The target was a DUF982 domain-containing protein from Labrys, possibly a single domain of the full protein. The site comprised a pair of strands joined by a short loop, the end of a helix with its following loop, and a loop nearer the C-terminus.

Target sequence: MMTHPFVGAVLFARGMGVASHVGNTEAALYYLENKWPDRKGTRHDRARRICKRTIAGEATIQEARDAFVQALAEAQFDLLDTTSSQNPRRRPRNH

Starting antibody Fv: VH: QVQLQQSGAELVKPGASVKLSCKASGYSARKYPIQWVKQRPGQGLEWIGEITPLNGNTNYNQKFKGKATLTVDTSSSTAYMQLSSLTSEDSAVYYCANFTNSNAYWGQGTTLTVSS VL: DVVMTQTPLSLPVSLGDQASISCRSSQSPPSPRLSLYLHWYLQKPGQSPKLLIYKLSNRASGVPDRFSGSGSGTDFTLKISRVEAEDLGVYFCSQIQINTITFGGGTKLEIK

Modelled complex:
């Protein structure tokens, strides 16, 4: 049984709770389905769909990773991995 | 504003189990996991675990796996922590908390005394 | 395991003094941004902890500007510029990690 690993893991946090480390498409899909906050948006739905397609061999791993990062941003997670940031407007003066 | 109301003090015998409750009110209480923290008398704070209110998913401090079981009743906005096989080492104040982006809301604490 | 070490364990002061409390993490975090998730709490006798500083240097709502947090890497500091009676109690640092939260052992700020 093969996993679909990301080139770089996604590291993120919600509020001051524990940080999460998601390194593959299967873990991202699990998070999207089981650990998402109340508000689900269009990017959440798109990420779930793309992750399922990637696991089925119908989309690329990079497409799944990008969709997951976009869903995290939509749900207002803090992205902690600077190499994978999709938040170019994050304020450096956030201390 | 989040308020967390915890259940009252418990006096229990060794070997028993106890179930502590934490009722959450306020807009942001459902947006963030409910944290559980232990504080023995005169000692620091120890993180037990957290539970996601929407679906009951948990993360546990490894030291508390098998000791603590976290559950939630979403309809009443109440989180629960069951502590099993109680010993005197479990005597402590137990807090629930809600850690948002810029605030931390704490319940008032529940004192558990395990005494023969 | 990450251990957060606070010094001093007890800090006697006179009212109006400056106070400085140190917190040190036993390990560098896996991401520079994770190191920013360092928080400070005050716990007064018989009360729940109260957030003072979140994410290294941000004051929580209602916290006076005499409180400031700073640090980098594994070394962090809480400063109180002029101690008032309401500031007395036990201070804890806290840092989030992957799948866990770790608290420091506490520093008691008390009158000489």
């Amino acid at each position: 049984m093969m996993t679909h690993p990301f080139v770089g893991a996604v590291l993120f946090a919600r509020g001051m709770g524990v940080a999460s480390h998601v390194g593959n498409t299967e873990a991202a899909l699990y998070y999207l389905e089981n650990k998402w906050p109340d508000r689900k948006g269009t990017r959440h739905d798109r990420a779930r769909r793309i992750c399922k397609r990637t696991i089925a061999g119908e989309a690329t791993i990079q497409e799944a990773r990008d969709a997951f990062v976009q869903a995290l941003a939509e749900a207002q997670f803090d992205l902690l991995d600077t190499t994978s940031s999709q938040n170019p407007r994050r304020r450096p003066r956030n201390h | 504003q989040v308020q967390l109301q915890q259940s009252g003090a418990e006096l229990v015998k060794p070997g028993a189990s106890v179930k502590l409750s934490c009722k959450a009110s306020g807009y942001s209480a459902r947006k963030y996991p409910i944290q559980w923290v232990k504080q023995r008398p005169g000692q620091g704070l120890e993180w037990i675990g957290e539970i996601t209110p929407l679906n009951g998913n948990t993360n546990y401090n490894q030291k508390f796996k098998g000791k603590a079981t976290l559950t939630v009743d979403t309809s009443s906005s109440t989180a629960y922590m069951q502590l099993s096989s109680l010993t005197s080492e479990d005597s402590a104040v137990y807090y629930c908390a809600n850690f948002t982006n810029s605030n931390a809301y704490w319940g008032q604490g529940t004192t558990l005394t395990v005494s023969s | 395991d990450v251990v957060m070490t606070q010094t001093p364990l007890s800090l006697p002061v006179s009212l109006g003094d400056q106070a400085s409390i140190s917190c040190r993490s036993s390990q560098s975090p896996p991401s520079p941004r994770l190191s920013l998730y360092l928080h400070w709490y005050l716990q007064k006798p018989g009360q729940s902890p109260k957030l003072l500083i979140y994410k290294l240097s941000n004051r929580a709502s209602g916290v006076p500007d005499r409180f400031s947090g700073s640090g980098s890497g594994t070394d962090f500091t809480l400063k109180i510029s002029r101690v008032e009676a309401e500031d007395l109690g036990v201070y804890f640092c806290s840092q989030i990690q992957i799948n866990t939260i770790t608290f420091g052992g506490g520093t008691k700020l008390e009158i000489k």

All structures and binding outcomes were computed, and none was tested experimentally. Binder residues carry H: (heavy) or L: (light) and are numbered sequentially along each chain; target residues have no prefix. Each design was compared with its parent, the best design up to that point.

## Design 1

The H:Leu54→Met mutant was predicted to bind just as the starting design did. In CDR-H2, leucine had only grazed Trp36 and Asp38, whereas the flexible methionine lay against Pro37 and Asp38. Elsewhere, H:Asn59 gained contact with Val18 and L:Leu51 lost contact with Met16. The mutation was not kept.

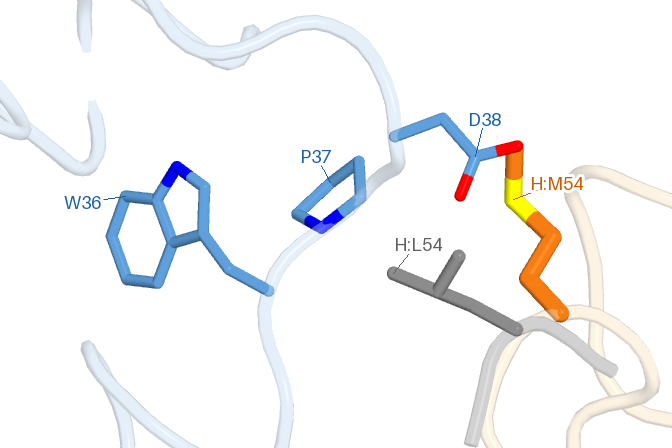
H:Leu54→Met near Trp36, Pro37 and Asp38, with the old side chain in gray, the new in orange and target residues in blue. Each close-up shows one of several predicted models, with close polar atoms joined by dashes; some don't hold up in repeat predictions, and the text doesn't count them.

## Design 2

H:Asn103→Ser was affinity-neutral in the model and was set aside. Both small polar side chains merely brushed Met16, suggesting that this CDR-H3 position contributed little.

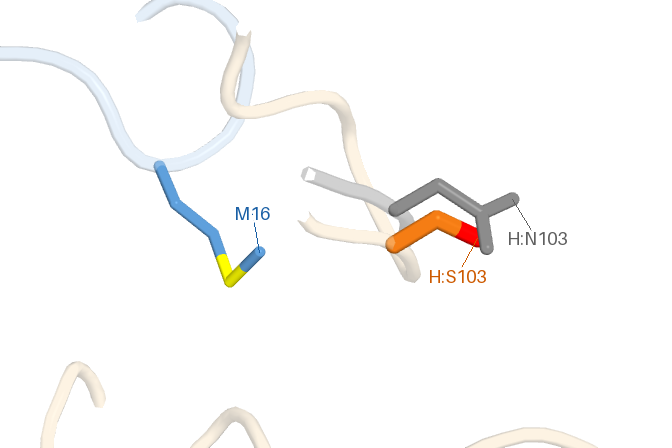
H:Asn103→Ser beside Met16.

## Design 3

H:Asn57→Asp was computed to be binding-neutral. The CDR-H2 asparagine had rested on Asn34 and hydrogen-bonded to its backbone. Aspartate instead formed a salt bridge with Lys35 and a hydrogen bond to Tyr30. One set of polar contacts apparently replaced another of similar value, and the parent was retained.

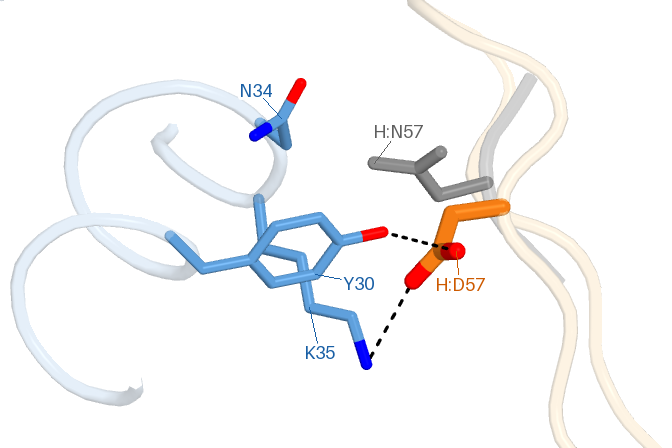
H:Asn57→Asp with Tyr30, Asn34 and Lys35.

## Design 4

With H:Lys31→Gly + H:Asn103→Leu + H:Ala104→Tyr, predicted engagement of the target was essentially unchanged. Glycine in CDR-H1 removed a positive charge near Arg39 while preserving the backbone hydrogen bond to Arg14. In CDR-H3, H:Tyr104 pressed against Met16 and H:Leu103 made no stable contact. Hydrogen bonds from H:Asn55, H:Thr100 and H:Asn101 to the target backbone disappeared, possibly offsetting any gains. None of the mutations was kept.

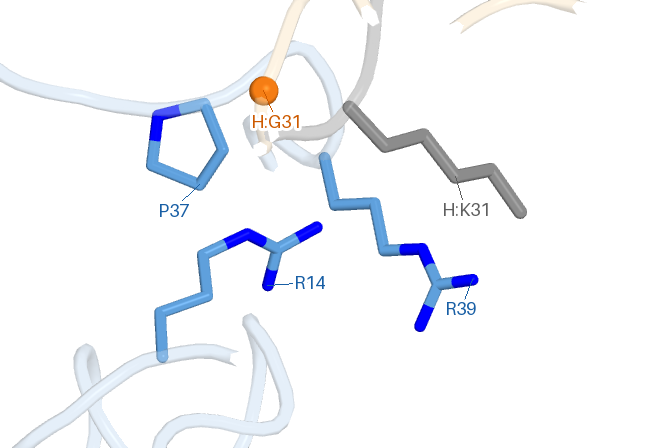
H:Lys31→Gly with Arg14, Pro37 and Arg39.

## Design 5

L:Lys55→Ala + L:Thr100→Lys lowered modelled binding and was discarded. Alanine in CDR-L2 removed the salt bridge to Asp78, and L:Tyr37 no longer leaned on that aspartate. CDR-L3 position 100 stayed in marginal contact with Val18. Losing these Asp78 contacts without replacement was a plausible cause, although the added lysine could also have contributed.

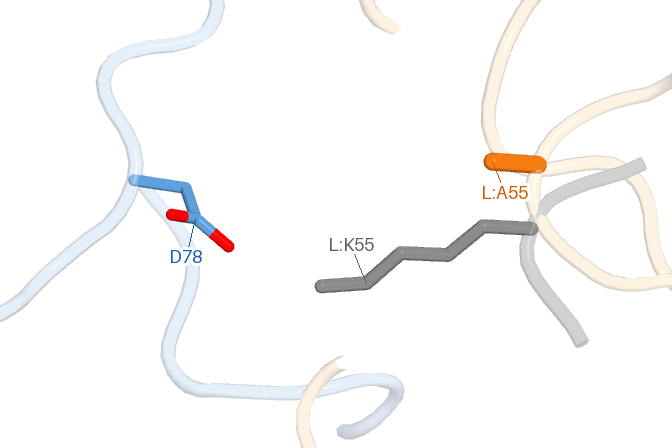
L:Lys55→Ala opposite Asp78.

## Design 6

The H:Thr52→Asn + H:Asn57→Gly mutant was predicted to bind more strongly than the parent. Threonine had made no lasting contact, but the longer asparagine hydrogen-bonded to the Trp36 backbone. Glycine gave up the asparagine's bond to Asn34, while H:Asn55 gained a bond to the Trp36 backbone and the H:Thr58 backbone gained one to Lys35. Glycine's flexibility may have let CDR-H2 settle along this loop, though neither mutation was tested alone. This design became the parent.

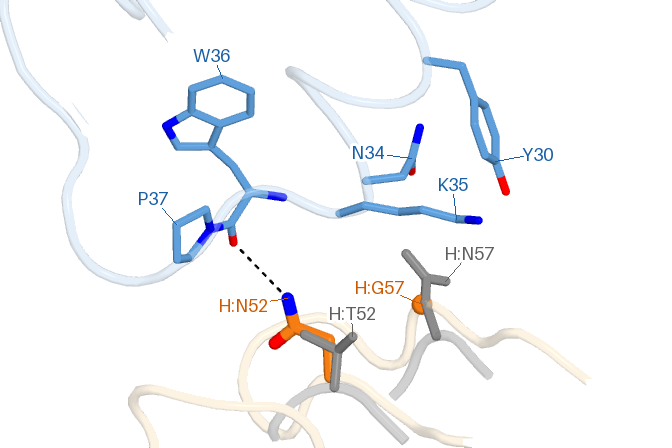
H:Thr52→Asn + H:Asn57→Gly with Tyr30 and the Asn34–Pro37 segment.

## Design 7

The H:Asn101→Ile mutant was expected to bind about as avidly as the parent and was not adopted. Isoleucine could not reproduce the CDR-H3 asparagine's hydrogen bond to the Gly15 backbone and only skimmed Gly15 and Met16. That bond therefore appeared dispensable.

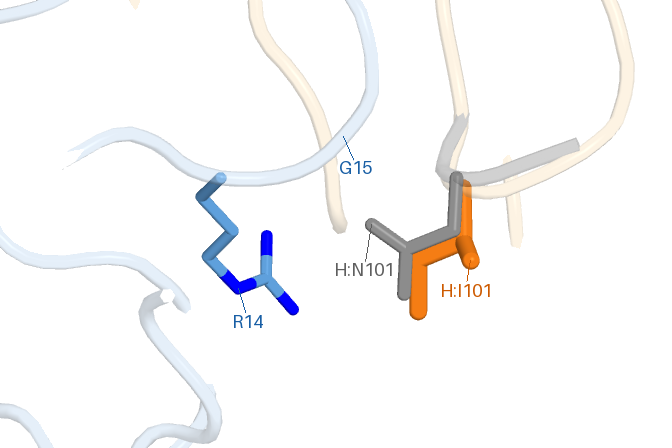
H:Asn101→Ile near Arg14 and Gly15.

## Design 8

H:Asn59→Trp + L:Arg33→Tyr + L:Ile98→Asn reduced predicted affinity sharply. In CDR-H2, the bulky tryptophan lost the asparagine's contact with Val18 and hydrogen bond to Lys35. In CDR-L3, polar L:Asn98 left Leu11 and His21, and the flanking L:Gln97 and L:Asn99 lost their backbone bonds to Ala19. L:Tyr33 in CDR-L1 stayed on Leu80 and reached Arg89. Disrupted pairing with the target strand probably mattered, but no single mutation could be blamed. The parent was retained.

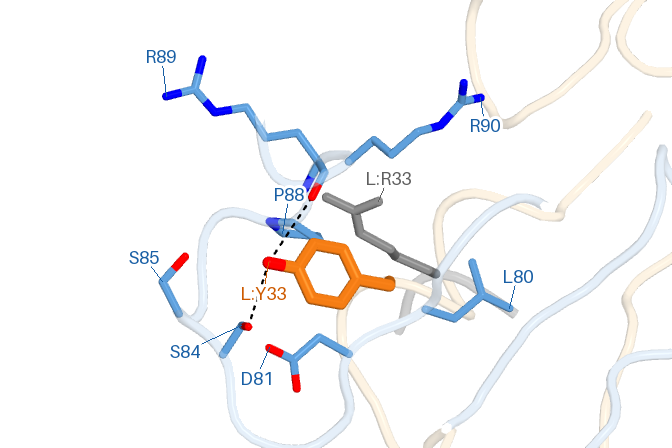
L:Arg33→Tyr with Leu80, Arg89 and surrounding target residues.

## Design 9

L:Ile96→Thr helped binding in the model. The CDR-L3 isoleucine had simply rested against Gly17. Threonine hydrogen-bonded to the backbone of Met16 and Gly17 and also contacted Val18 and Ala19. It keeps a branched shape while adding a hydroxyl, which likely suited the exposed backbone here. In CDR-L1, L:Pro30 gained contact with Leu11 and L:Leu34 with Leu80. The mutation was carried forward.

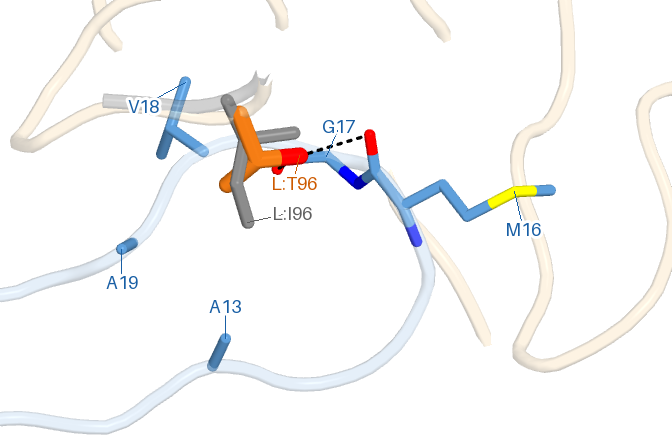
L:Ile96→Thr with Ala13 and the Met16–Ala19 segment.

## Design 10

With L:Pro30→Leu + L:Arg33→Tyr + L:His39→Leu, all in CDR-L1, predicted engagement weakened. The leucines preserved contact with Leu11 and Met16, respectively. Tyrosine touched Leu80 and Thr82 but lacked the arginine's hydrogen bond to the Leu79 backbone, and L:Leu51 withdrew from Met16. L:Tyr33 had also appeared in Design 8, but never alone, so its role remained uncertain. The set was dropped.

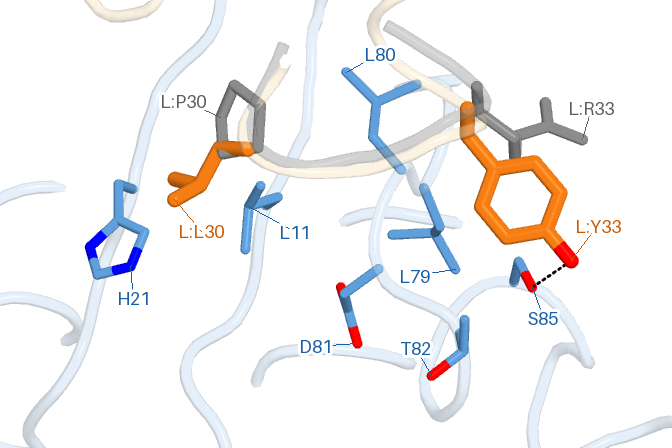
L:Pro30→Leu + L:Arg33→Tyr with Leu11, His21, Leu79, Leu80 and nearby target residues.

## Design 11

Under L:Thr100→Ser, modelled binding held steady. Both side chains sat at the fringe of Val18, so the threonine methyl group evidently added little. The parent was unchanged.

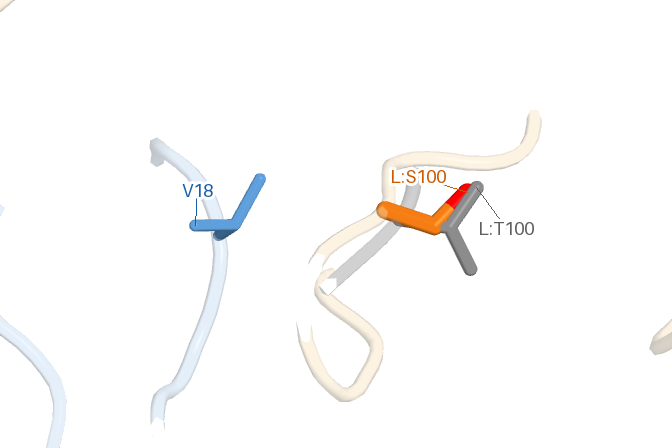
L:Thr100→Ser beside Val18.

## Design 12

The L:Tyr54→Lys mutant was computed to bind about as strongly as the parent and was not kept. The framework tyrosine had lain against Met16, which lysine scarcely reached. H:Phe99 gained a backbone hydrogen bond with Met16, and this may have compensated.

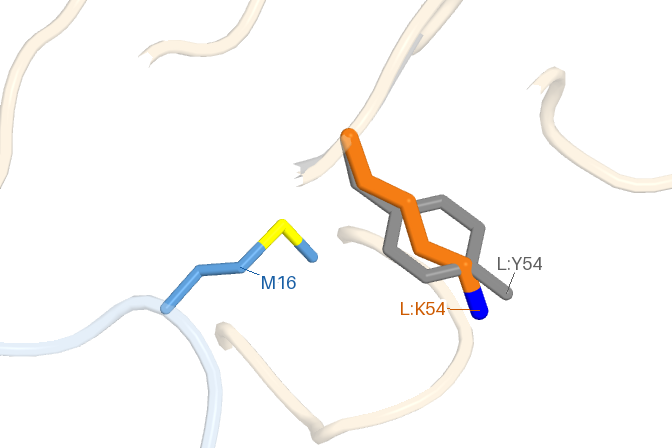
L:Tyr54→Lys beside Met16.

## Design 13

The H:Leu54→Ser + L:Ile98→Val + L:Thr100→Ser mutant was predicted to match the parent. H:Ser54 kept contact with Asp38 but lost Pro37, the shorter L:Val98 loosened against Leu11, Ala19 and His21, and L:Ser100 remained peripheral. H:Tyr27 gained a hydrogen bond to Arg39. The trimming seemed tolerated, but was not carried forward.

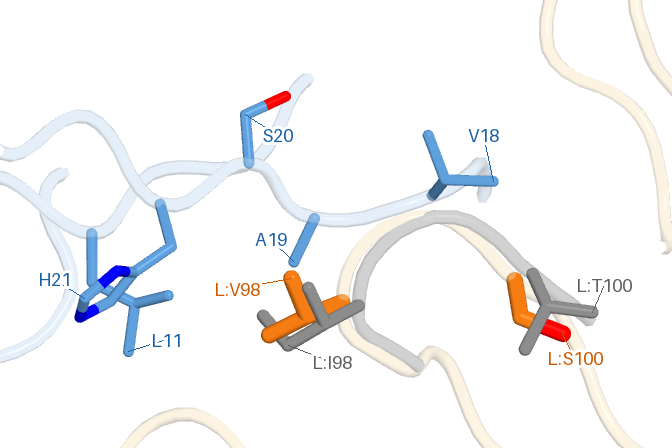
L:Ile98→Val + L:Thr100→Ser with Leu11 and the Val18–His21 segment.

## Design 14

H:Lys31→Glu + H:Pro53→Leu + H:Asn101→Thr enhanced predicted affinity. Lysine had placed a positive charge near Arg39; glutamate formed salt bridges with Arg14 and Arg39 and kept the backbone bond to Arg14. The adjacent H:Arg30 gained a backbone bond with Asp38. CDR-H2 position 53 made no stable contact before or after, and H:Thr101 lost the bond to Gly15. Charge reversal was the likeliest explanation, though it was not isolated and the loss of proline could have reshaped CDR-H2. All three mutations entered the new parent.

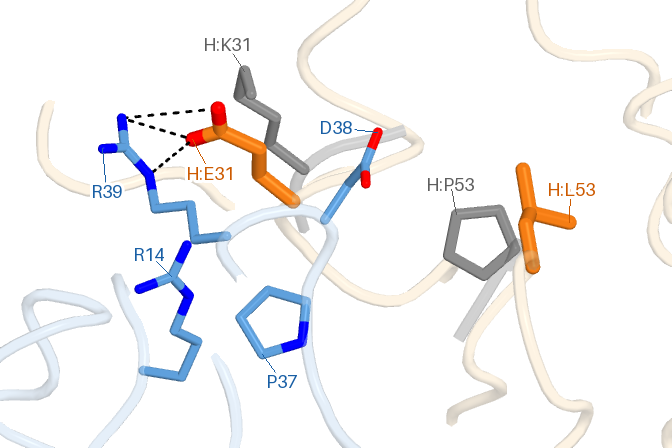
H:Lys31→Glu + H:Pro53→Leu with Arg14, Pro37, Asp38 and Arg39.

## Design 15

H:Leu54→Ile + H:Thr101→Ser + L:Lys55→Tyr was binding-neutral in the model. H:Ile54 stayed against Asp38, and H:Ser101 made only glancing contacts. L:Tyr55 gave up the Asp78 salt bridge but hydrogen-bonded to the Gly15 backbone and rested on Met16. Unlike alanine in Design 5, it supplied replacement contacts, suggesting that the salt bridge was not essential. The parent was retained.

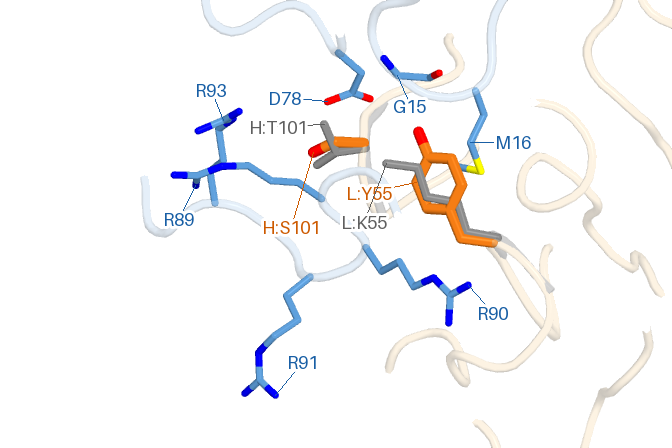
L:Lys55→Tyr + H:Thr101→Ser, with the old binder overlaid on the new pose, near Gly15, Met16, Asp78 and Arg89–Arg93.

## Design 16

With L:Ile98→Val + L:Thr100→Ser, computed engagement stayed about the same. Valine again drew back from Leu11, Ala19 and His21, and serine remained at the edge of Val18. As in Design 13, a smaller hydrophobic residue appeared sufficient at position 98. Neither mutation was kept.

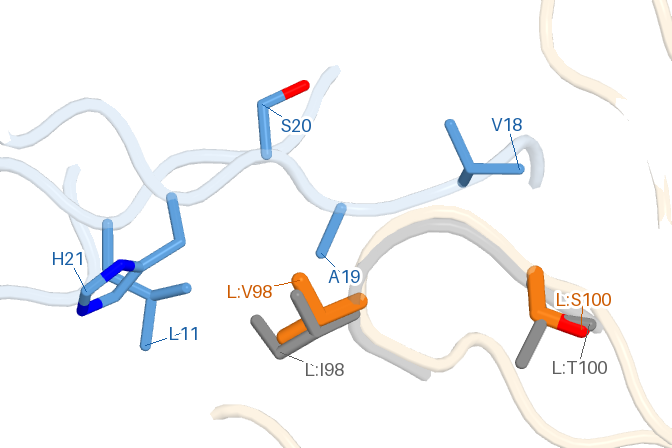
L:Ile98→Val + L:Thr100→Ser against Leu11, Val18, Ala19, Ser20 and His21.

## Final design and target preferences

Design 14 was the best overall, with a confidently modelled interface and much stronger predicted binding than the starting design. It carried H:Lys31→Glu + H:Thr52→Asn + H:Pro53→Leu + H:Asn57→Gly + H:Asn101→Thr + L:Ile96→Thr.

Final sequence: VH: QVQLQQSGAELVKPGASVKLSCKASGYSAREYPIQWVKQRPGQGLEWIGEINLLNGGTNYNQKFKGKATLTVDTSSSTAYMQLSSLTSEDSAVYYCANFTTSNAYWGQGTTLTVSS VL: DVVMTQTPLSLPVSLGDQASISCRSSQSPPSPRLSLYLHWYLQKPGQSPKLLIYKLSNRASGVPDRFSGSGSGTDFTLKISRVEAEDLGVYFCSQTQINTITFGGGTKLEIK

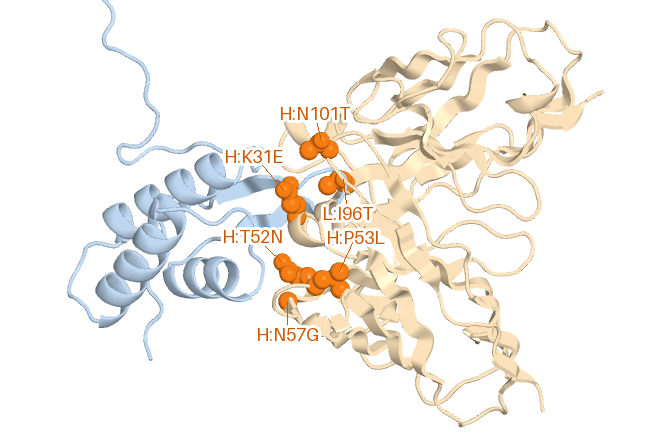
The final complex, with the target in pale blue, the binder in pale orange and side chains differing from the start as orange spheres.

The predictions favored a binder that hydrogen-bonded to the target's exposed backbone. Along Met16–Ala19, this meant a small hydroxyl side chain at L:96, the best-isolated gain, with the backbone of L:Gln97 and L:Asn99 paired to Ala19. Along Asn34–Trp36, it meant asparagines at H:52, H:55 and H:59, with glycine at H:57. Arg14 and Arg39 appeared to prefer an acidic residue at H:31.

Nonpolar contacts surrounded these bonds. H:Phe99 and L:Leu51 covered Met16, H:Trp47 and L:Ile101 covered Val18, and isoleucine or valine at L:98 faced Leu11. L:Arg33, L:Leu34 and L:Tyr37 held the Asp78–Leu80 loop, and L:55 seemed to need a side chain long enough to reach either Asp78 or Gly15 and Met16.

Substitutions at H:54, H:101 and H:103, and serine at L:100, showed no clear effect of their own. The predictions disfavored the combinations containing alanine at L:55 with lysine at L:100, tyrosine at L:33, and above all the one that also placed tryptophan at H:59 and asparagine at L:98 and broke the backbone pairing with Ala19.